# Designing a minibinder for a tetratrico peptide repeat protein

The target is a tetratrico peptide repeat group 5 domain-containing protein from Alcaligenaceae, or possibly one domain of it.

Target sequence: MACDVLRVLAYAQLQNNQPGNALTLLTALGYLDGLDVRSRAMKALAQLRGGAPADALATLQEGTDKGEDMPLFNLIRAQAYMKQGQTTLARAAMQRFVSTRDRAPNLSPKR

Starting binder sequence: SDREFTVRDGDLVVTVRQYPDGRLRVTIRSASSPDVQVVDVDRELLRRLLDVFRRRREEYESQESSDDEFDPQLYELGSEAIALLERILARMSS

In silico complex, binder last:
Amino acid sequence: MACDVLRVLAYAQLQNNQPGNALTLLTALGYLDGLDVRSRAMKALAQLRGGAPADALATLQEGTDKGEDMPLFNLIRAQAYMKQGQTTLARAAMQRFVSTRDRAPNLSPKR
Amino acid sequence: SDREFTVRDGDLVVTVRQYPDGRLRVTIRSASSPDVQVVDVDRELLRRLLDVFRRRREEYESQESSDDEFDPQLYELGSEAIALLERILARMSS
């Protein structure tokens, strides 16, 4: 219950353009319950929007090291790489995002 | 029974207190700010958040937003946030 509320509040903070507040909540969530794949994406997005692209990439890598993946990881990577001036890596990440996005926005995650 | 969790990360201290009726209080302190942020989370706040999340999703799906206003990352996360919030509200009603 409490951890699910933290996820909702973190999303609300990102929606309200408060990435610092979202990051604080998601950091607390990580200590209390760990991060699932979507909460990890939110944390990386909060780090990116807060001006920390290297931290965002590290957060996503931790998930990848655990076998986590979702299309949004590659969109965030592309934006983080572009902010760092790493155009070749940004393009590769965007290509991976585009190749998977046709399945994401309209599919219900049931199964 | 009341449960309370405290997390420290650098100069940030986040406290989450859960009351027997399911309400939460989230308190955020930082050494860099004299203000303490307190968010009391009850059914009414969560209902209002659900309405906001749904309205924003409807705006995207109706294509009322310009490209500069569309946020594909938040859209991707929004369906799960709505579903999660619906589940929380159902639990608080039982």

Every structure and binding outcome described here is a computational prediction, not a measurement.

## Mutant 1

The starting binder receives two mutations, valine 16 to alanine and glutamate 80 to leucine. The predicted effect is strongly negative. Val16, on the binder's second strand, packs against target Leu6, a contact that alanine loses. On the binder's second helix, Leu80 still touches target Arg38 but cannot form glutamate's salt bridge to it. Either loss could be responsible, and the starting design remains the parent.

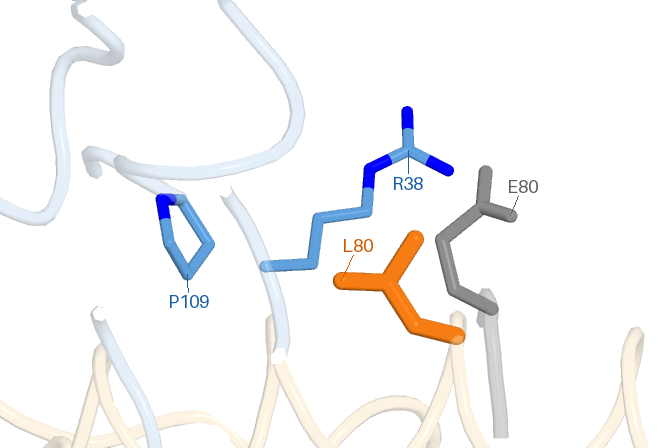
Glutamate 80 to leucine near target Arg38 and Pro109, with the old side chain gray, the new one orange and target residues blue. The close-ups each come from a single predicted structure, whose polar contacts are dashed; some don't hold up in repeat predictions, and the text doesn't count them.

## Mutant 2

Changing leucine 24 to valine makes the design more likely to bind, by the model. On the third strand, leucine touches target Ala2 and Val5, while valine touches only Val5. Elsewhere, binder Phe70 and Glu76 gain contacts with target Pro109 and Leu107, respectively. Valine's branched side chain suits a β-strand, and its smaller size may let the sheet sit more comfortably against the target. This mutant becomes the parent.

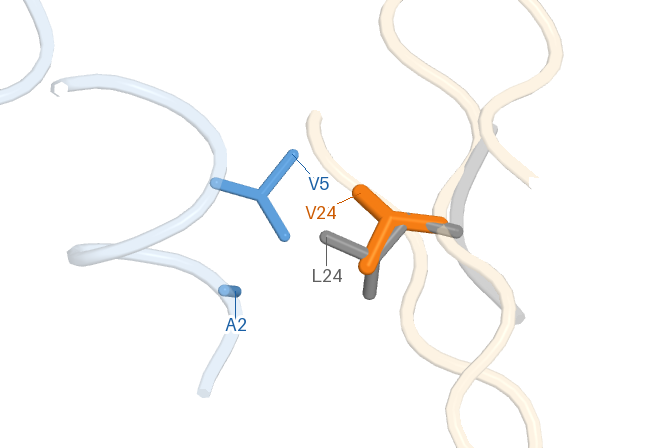
Leucine 24 to valine, with target Ala2 and Val5.

## Mutant 3

With isoleucine 28 changed to leucine and leucine 77 to phenylalanine, the modelled interface deteriorates sharply. Leu28, on the third strand, keeps target Thr24 and adds Leu25. Phe77, on the second helix, keeps target Tyr11, Met42 and Leu72 and adds Ala41 and Leu45. Added contacts need not mean a better fit: the ring may crowd a site that leucine already fills, though the two mutations cannot be separated here. Neither is kept.

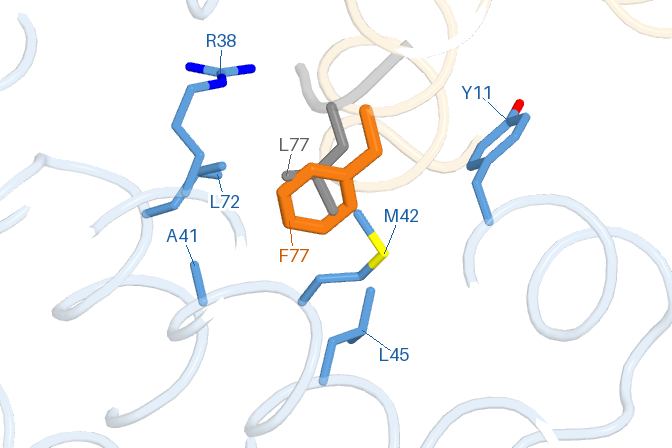
Leucine 77 to phenylalanine among target Tyr11, Arg38, Ala41, Met42, Leu45 and Leu72.

## Mutant 4

Alanine 81 to arginine has a negative predicted effect. Ala81, on the second helix, rests against target Tyr11. Arginine also reaches Met42 but forms no salt bridge, and binder Asp9 loses its hydrogen bond and packing with target Tyr31. An unpaired charge among largely nonpolar neighbours is a plausible cause. The parent keeps alanine.

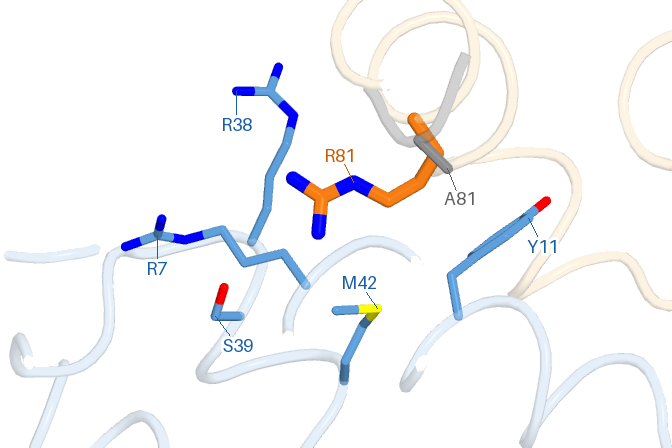
Alanine 81 to arginine, with target Arg7, Tyr11, Arg38, Ser39 and Met42.

## Mutant 5

When aspartate 67 becomes asparagine, the modelled interface is essentially unchanged. This loop position makes no lasting contact with the target in either form, so its charge appears to matter little. The binder's contacts with target Pro109 and Leu107 disappear without evident cost, suggesting that they do not explain the gain in mutant 2. The parent stays the same.

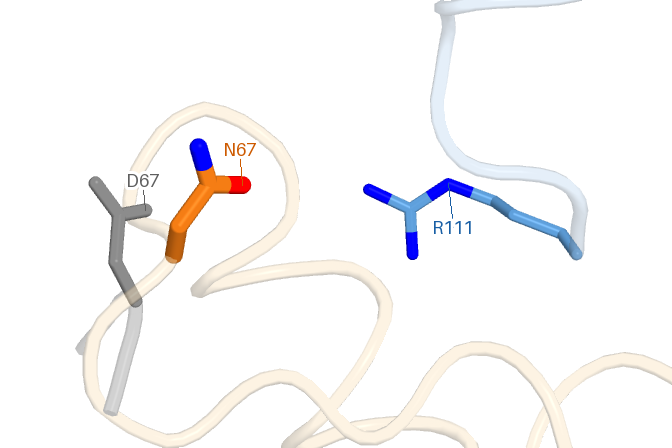
Aspartate 67 to asparagine, with target Arg111.

## Mutant 6

Valine 7 to glutamate, together with phenylalanine 53 to valine, leaves the design far less likely to bind, by the model. Binder Val7, on the first strand, lies against target Ala28, Tyr31 and Leu32, of which glutamate retains only Tyr31. Phe53, on the first helix, spans target Val8, Tyr11, Ala12 and Gln15, whereas valine reaches only Tyr11. Both mutations strip away hydrophobic packing, so either could account for the loss. Both are discarded.

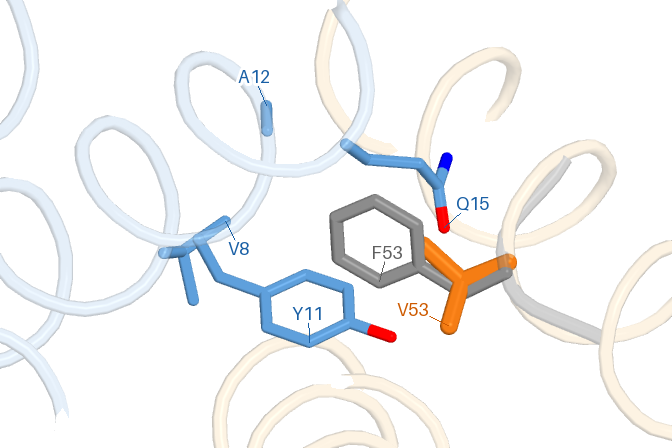
Phenylalanine 53 to valine, with target Val8, Tyr11, Ala12 and Gln15.

## Mutant 7

The mutation is leucine 85 to methionine, and the predicted effect is negative. Both side chains pack against target Val8 from the second helix. However, binder Phe53 loses its own contact with Val8, while binder Arg56 gains a hydrogen bond to target Gln15. These shifts do not clearly explain the result, though flexible methionine may fit less snugly than leucine. Leucine is retained.

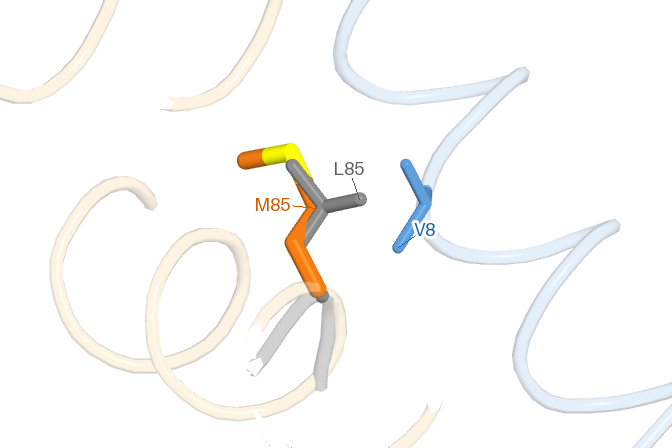
Leucine 85 to methionine beside target Val8.

## Mutant 8

This mutant combines arginine 8 to isoleucine with valine 24 to glutamine. The modelled interface deteriorates greatly. Binder position 8, on the first strand, only grazes target Tyr31 in either form. Gln24 touches target Val5 and also Ala2, placing a polar amide against nonpolar side chains. Binder Ile28 loses target Thr24, and binder Val41 loses target Leu9. Glutamine disturbing the sheet's fit is the likelier explanation, although it is not tested alone. The parent is unchanged.

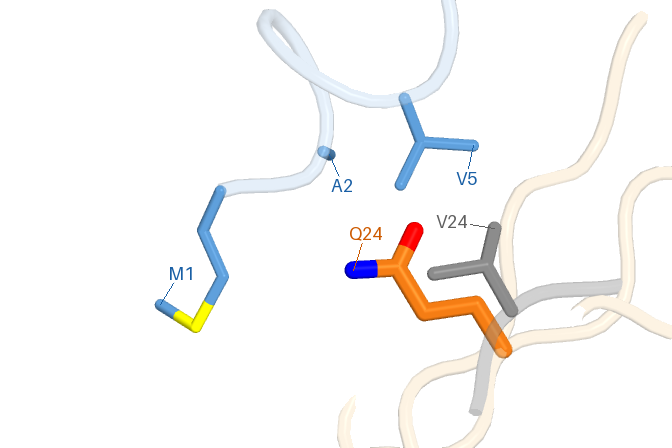
Valine 24 to glutamine, with target Met1, Ala2 and Val5.

## Mutant 9

Leucine 49 to histidine and leucine 84 to arginine together have a roughly neutral predicted effect. Position 49, on the first helix, makes only glancing contact near target Leu9 and Ala12 either way. Leu84, on the second helix, packs against target Asp4 and Arg7. Arginine forms salt bridges with target Asp4 and Asp36 and packs against Arg7 and Val8, but brings its positive charge close to that of Arg7. Attraction and repulsion may offset each other. Neither mutation is adopted.

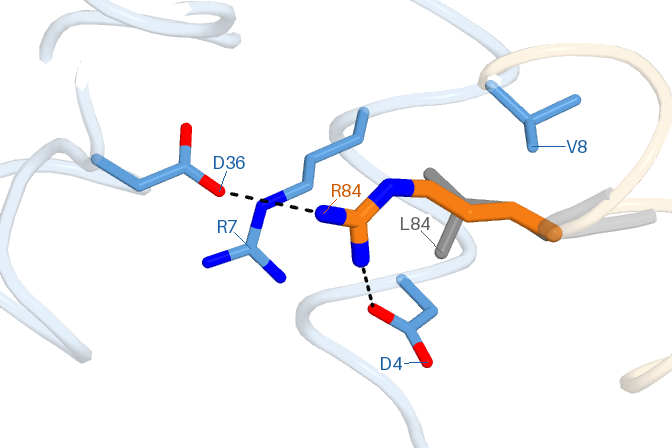
Leucine 84 to arginine among target Asp4, Arg7, Val8 and Asp36.

## Mutant 10

With tyrosine 60 changed to tryptophan and leucine 84 to isoleucine, the modelled interface improves. Tyr60, on the first helix, has no consistent target contact, while tryptophan just brushes target Tyr11 and Gln15. Ile84 keeps leucine's contacts with target Asp4 and Arg7 and adds Val8. Nearby, binder Arg87 gains a salt bridge to Asp4. Closer packing of the second helix could explain the gain, but the credit belongs to the pair. Both mutations pass into the new parent.

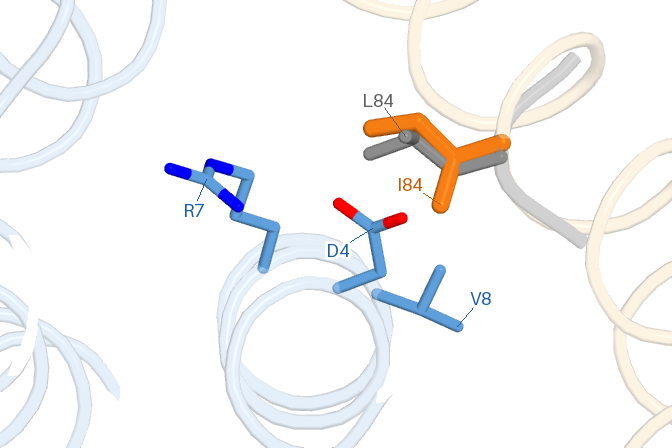
Leucine 84 to isoleucine, with target Asp4, Arg7 and Val8.

## Mutant 11

By the model, valine 41 to phenylalanine makes the design much less likely to bind. On the fourth strand, both residues pack against target Val5 and Leu9, so the ring finds no new partner. Meanwhile, binder Ile28 loses contact with target Thr24. The extra bulk probably props the sheet away from the target. Valine stays.

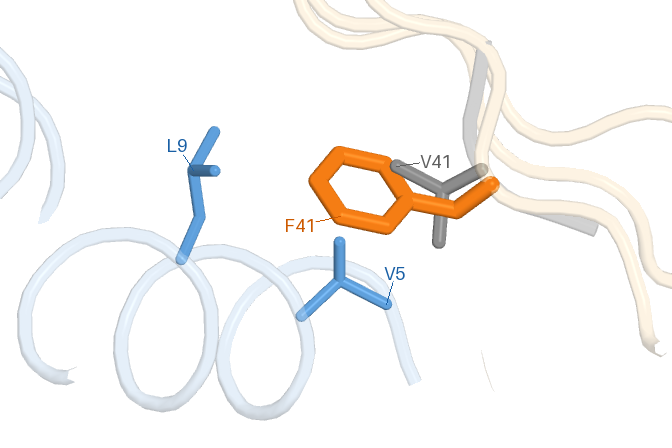
Valine 41 to phenylalanine against target Val5 and Leu9.

## Mutant 12

Isoleucine 28 to methionine, paired with isoleucine 88 to leucine, leaves the design about as likely to bind, by the model. Met28 keeps target Thr24 and adds Leu25, much as leucine does in mutant 3. Leu88, on the second helix, touches the same target residues as isoleucine: Met1, Asp4 and Val5. Binder Gln37 gains a hydrogen bond to target Asn21, and binder Phe53 loses target Val8. These hydrophobic exchanges seem tolerated together, but are not carried forward.

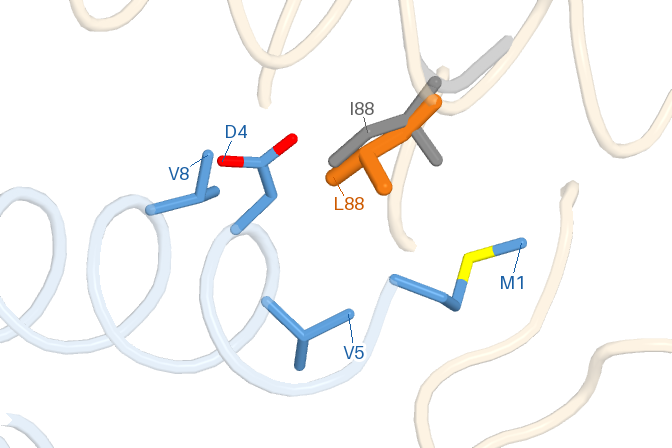
Isoleucine 88 to leucine, with target Met1, Asp4, Val5 and Val8.

## Mutant 13

After the mutation of glutamine 18 to asparagine, the modelled interface deteriorates. Gln18, on the second strand, packs against target Met1. Asparagine, shorter by a methylene group, only skims Met1 and Ala2, and binder Arg91 also loses its contact with Met1. Because the amide is preserved, reach seems to be what matters here. The parent retains glutamine.

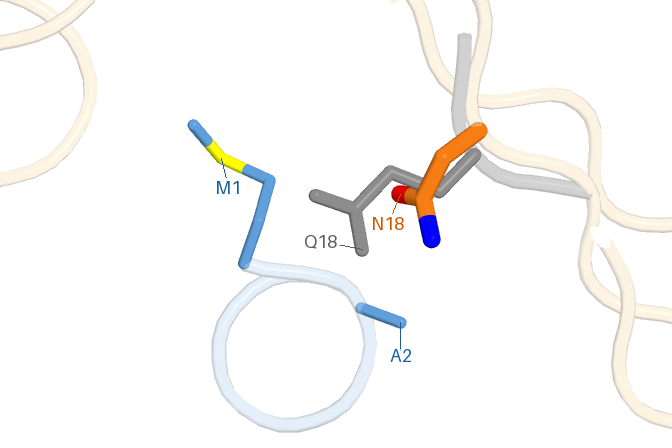
Glutamine 18 to asparagine near target Met1 and Ala2.

## Mutant 14

Glycine 78 to alanine is combined with isoleucine 88 to leucine, and the predicted effect is negligible. Position 78, on the second helix, makes only marginal contact with target Tyr11 before and after. Leu88 again packs against target Met1, Asp4 and Val5. Alanine generally favors helices more than glycine does, but no advantage emerges here, and the parent stands.

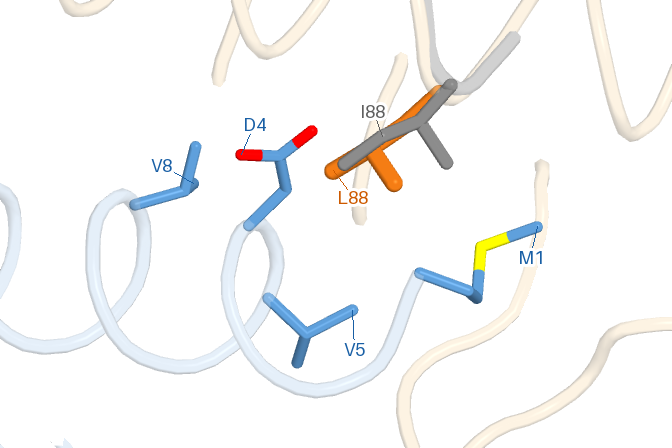
Isoleucine 88 to leucine beside target Met1, Asp4, Val5 and Val8.

## Mutant 15

On its own, isoleucine 88 to leucine leaves the modelled interface about as good as the parent's. Leucine keeps target Asp4 and Val5 but this time loses Met1, while binder Val26 gains target Leu9. The position apparently accepts either isomer, which suggests that Met28 and Ala78 are also close to neutral in mutants 12 and 14. Isoleucine remains.

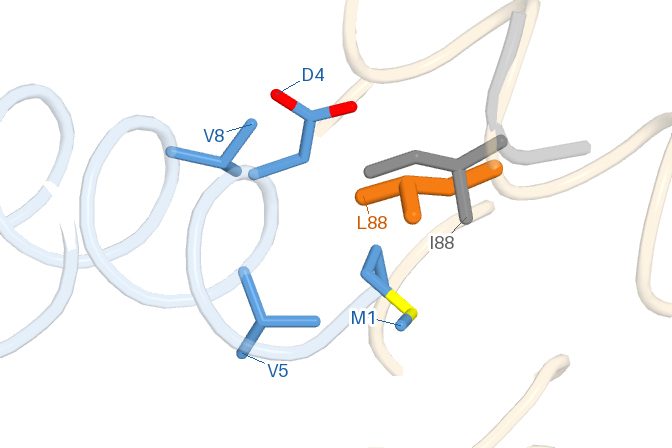
Isoleucine 88 to leucine as a single mutation, with target Met1, Asp4, Val5 and Val8.

## Mutant 16

For alanine 81 to isoleucine, the predicted effect is close to nil. Isoleucine keeps target Tyr11 and extends to Arg7 and Val8, while binder Phe53 loses Val8, so packing may simply be redistributed. Since a larger nonpolar residue fits here, arginine's penalty in mutant 4 probably reflects its charge or greater length. The parent keeps Ala81.

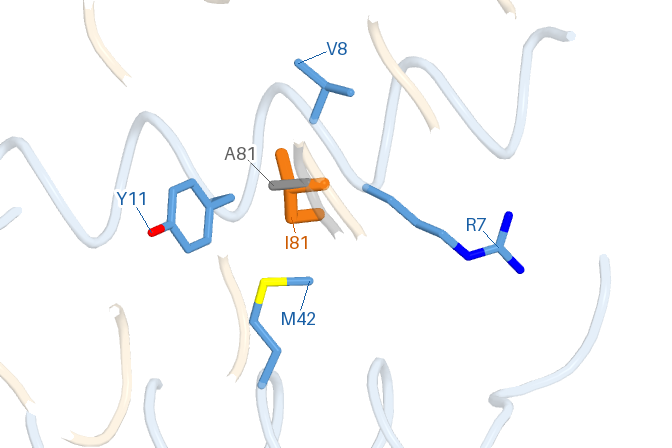
Alanine 81 to isoleucine among target Arg7, Val8, Tyr11 and Met42.

## Mutant 17

Valine 16 to tryptophan and phenylalanine 53 to asparagine have a strongly negative predicted effect. Trp16 touches target Ala2 in place of Leu6. Asn53 trades the ring's packing on target Val8, Tyr11, Ala12 and Gln15 for a hydrogen bond to Gln15. Binder Gln18, Val24 and Val26 also lose their contacts with target Met1, Val5 and Leu6, respectively. Tryptophan may displace the sheet while asparagine leaves a hydrophobic patch uncovered, but their shares are unknown. Neither is kept.

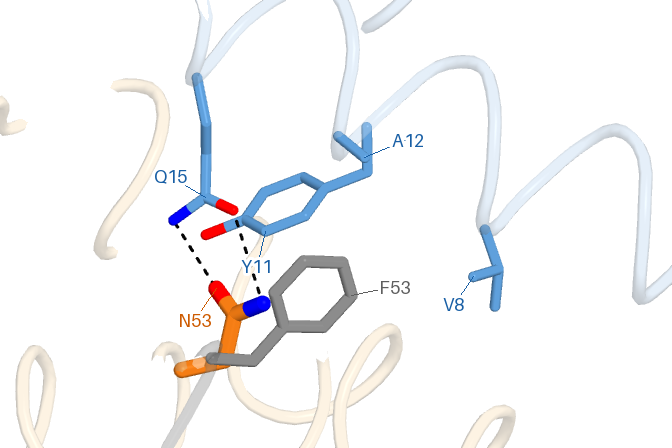
Phenylalanine 53 to asparagine, with target Val8, Tyr11, Ala12 and Gln15.

## The final design

The best design overall is mutant 10, which carries leucine 24 to valine, tyrosine 60 to tryptophan and leucine 84 to isoleucine. By the model, it is far more likely to bind than the starting design, and its interface is predicted with confidence.

Final binder sequence: SDREFTVRDGDLVVTVRQYPDGRVRVTIRSASSPDVQVVDVDRELLRRLLDVFRRRREEWESQESSDDEFDPQLYELGSEAIAILERILARMSS

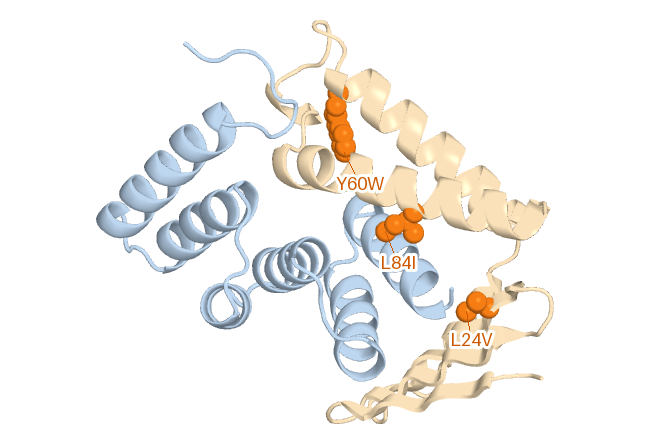
The final complex, with the target pale blue, the binder pale orange and side chains that differ from the start as orange spheres.

## What the target wants from a binder

The predictions favor a sheet of compact hydrophobic side chains laid against the target's helices. Binder Val16, Val24, Val26, Val39 and Val41 cover target Val5, Leu6 and Leu9. Binder Phe5, Val7, Leu12, Val14 and Ile28 cover target Thr24, Ala28, Tyr31 and Leu32. Valine is preferred to leucine at 24 and to phenylalanine at 41, and Gln18 supplies the reach to target Met1.

On the binder's helices, the predictions favor keeping the large ring of Phe53 across target Val8, Tyr11, Ala12 and Gln15, although its replacements are tested only in pairs. Binder Leu74, Leu77 and Ala81 also gather around Tyr11, while Ile84, Leu85 and Ile88 pack along target Asp4, Val5 and Val8. Ile84 is favored in combination with Trp60, leucine is preferred to methionine at 85, and positions 81 and 88 allow some aliphatic variation.

The modelled polar contacts include salt bridges from binder Asp71 to target Arg49 and from binder Arg87 to target Asp4. Binder Gln73 hydrogen-bonds to target Arg49 and Gln79. None of these residues is tested by mutation.

The clearest things to avoid, by the model, are an aromatic ring at binder position 41, arginine at 81 and a shortened side chain at 18. The paired mutants also caution against polar residues at 7, 24 and 53, large size changes at 16 and 53, extra bulk at 77 and loss of the charge at 80. Throughout, the predictions favor side chains that fit the available space over those that merely touch more of the target.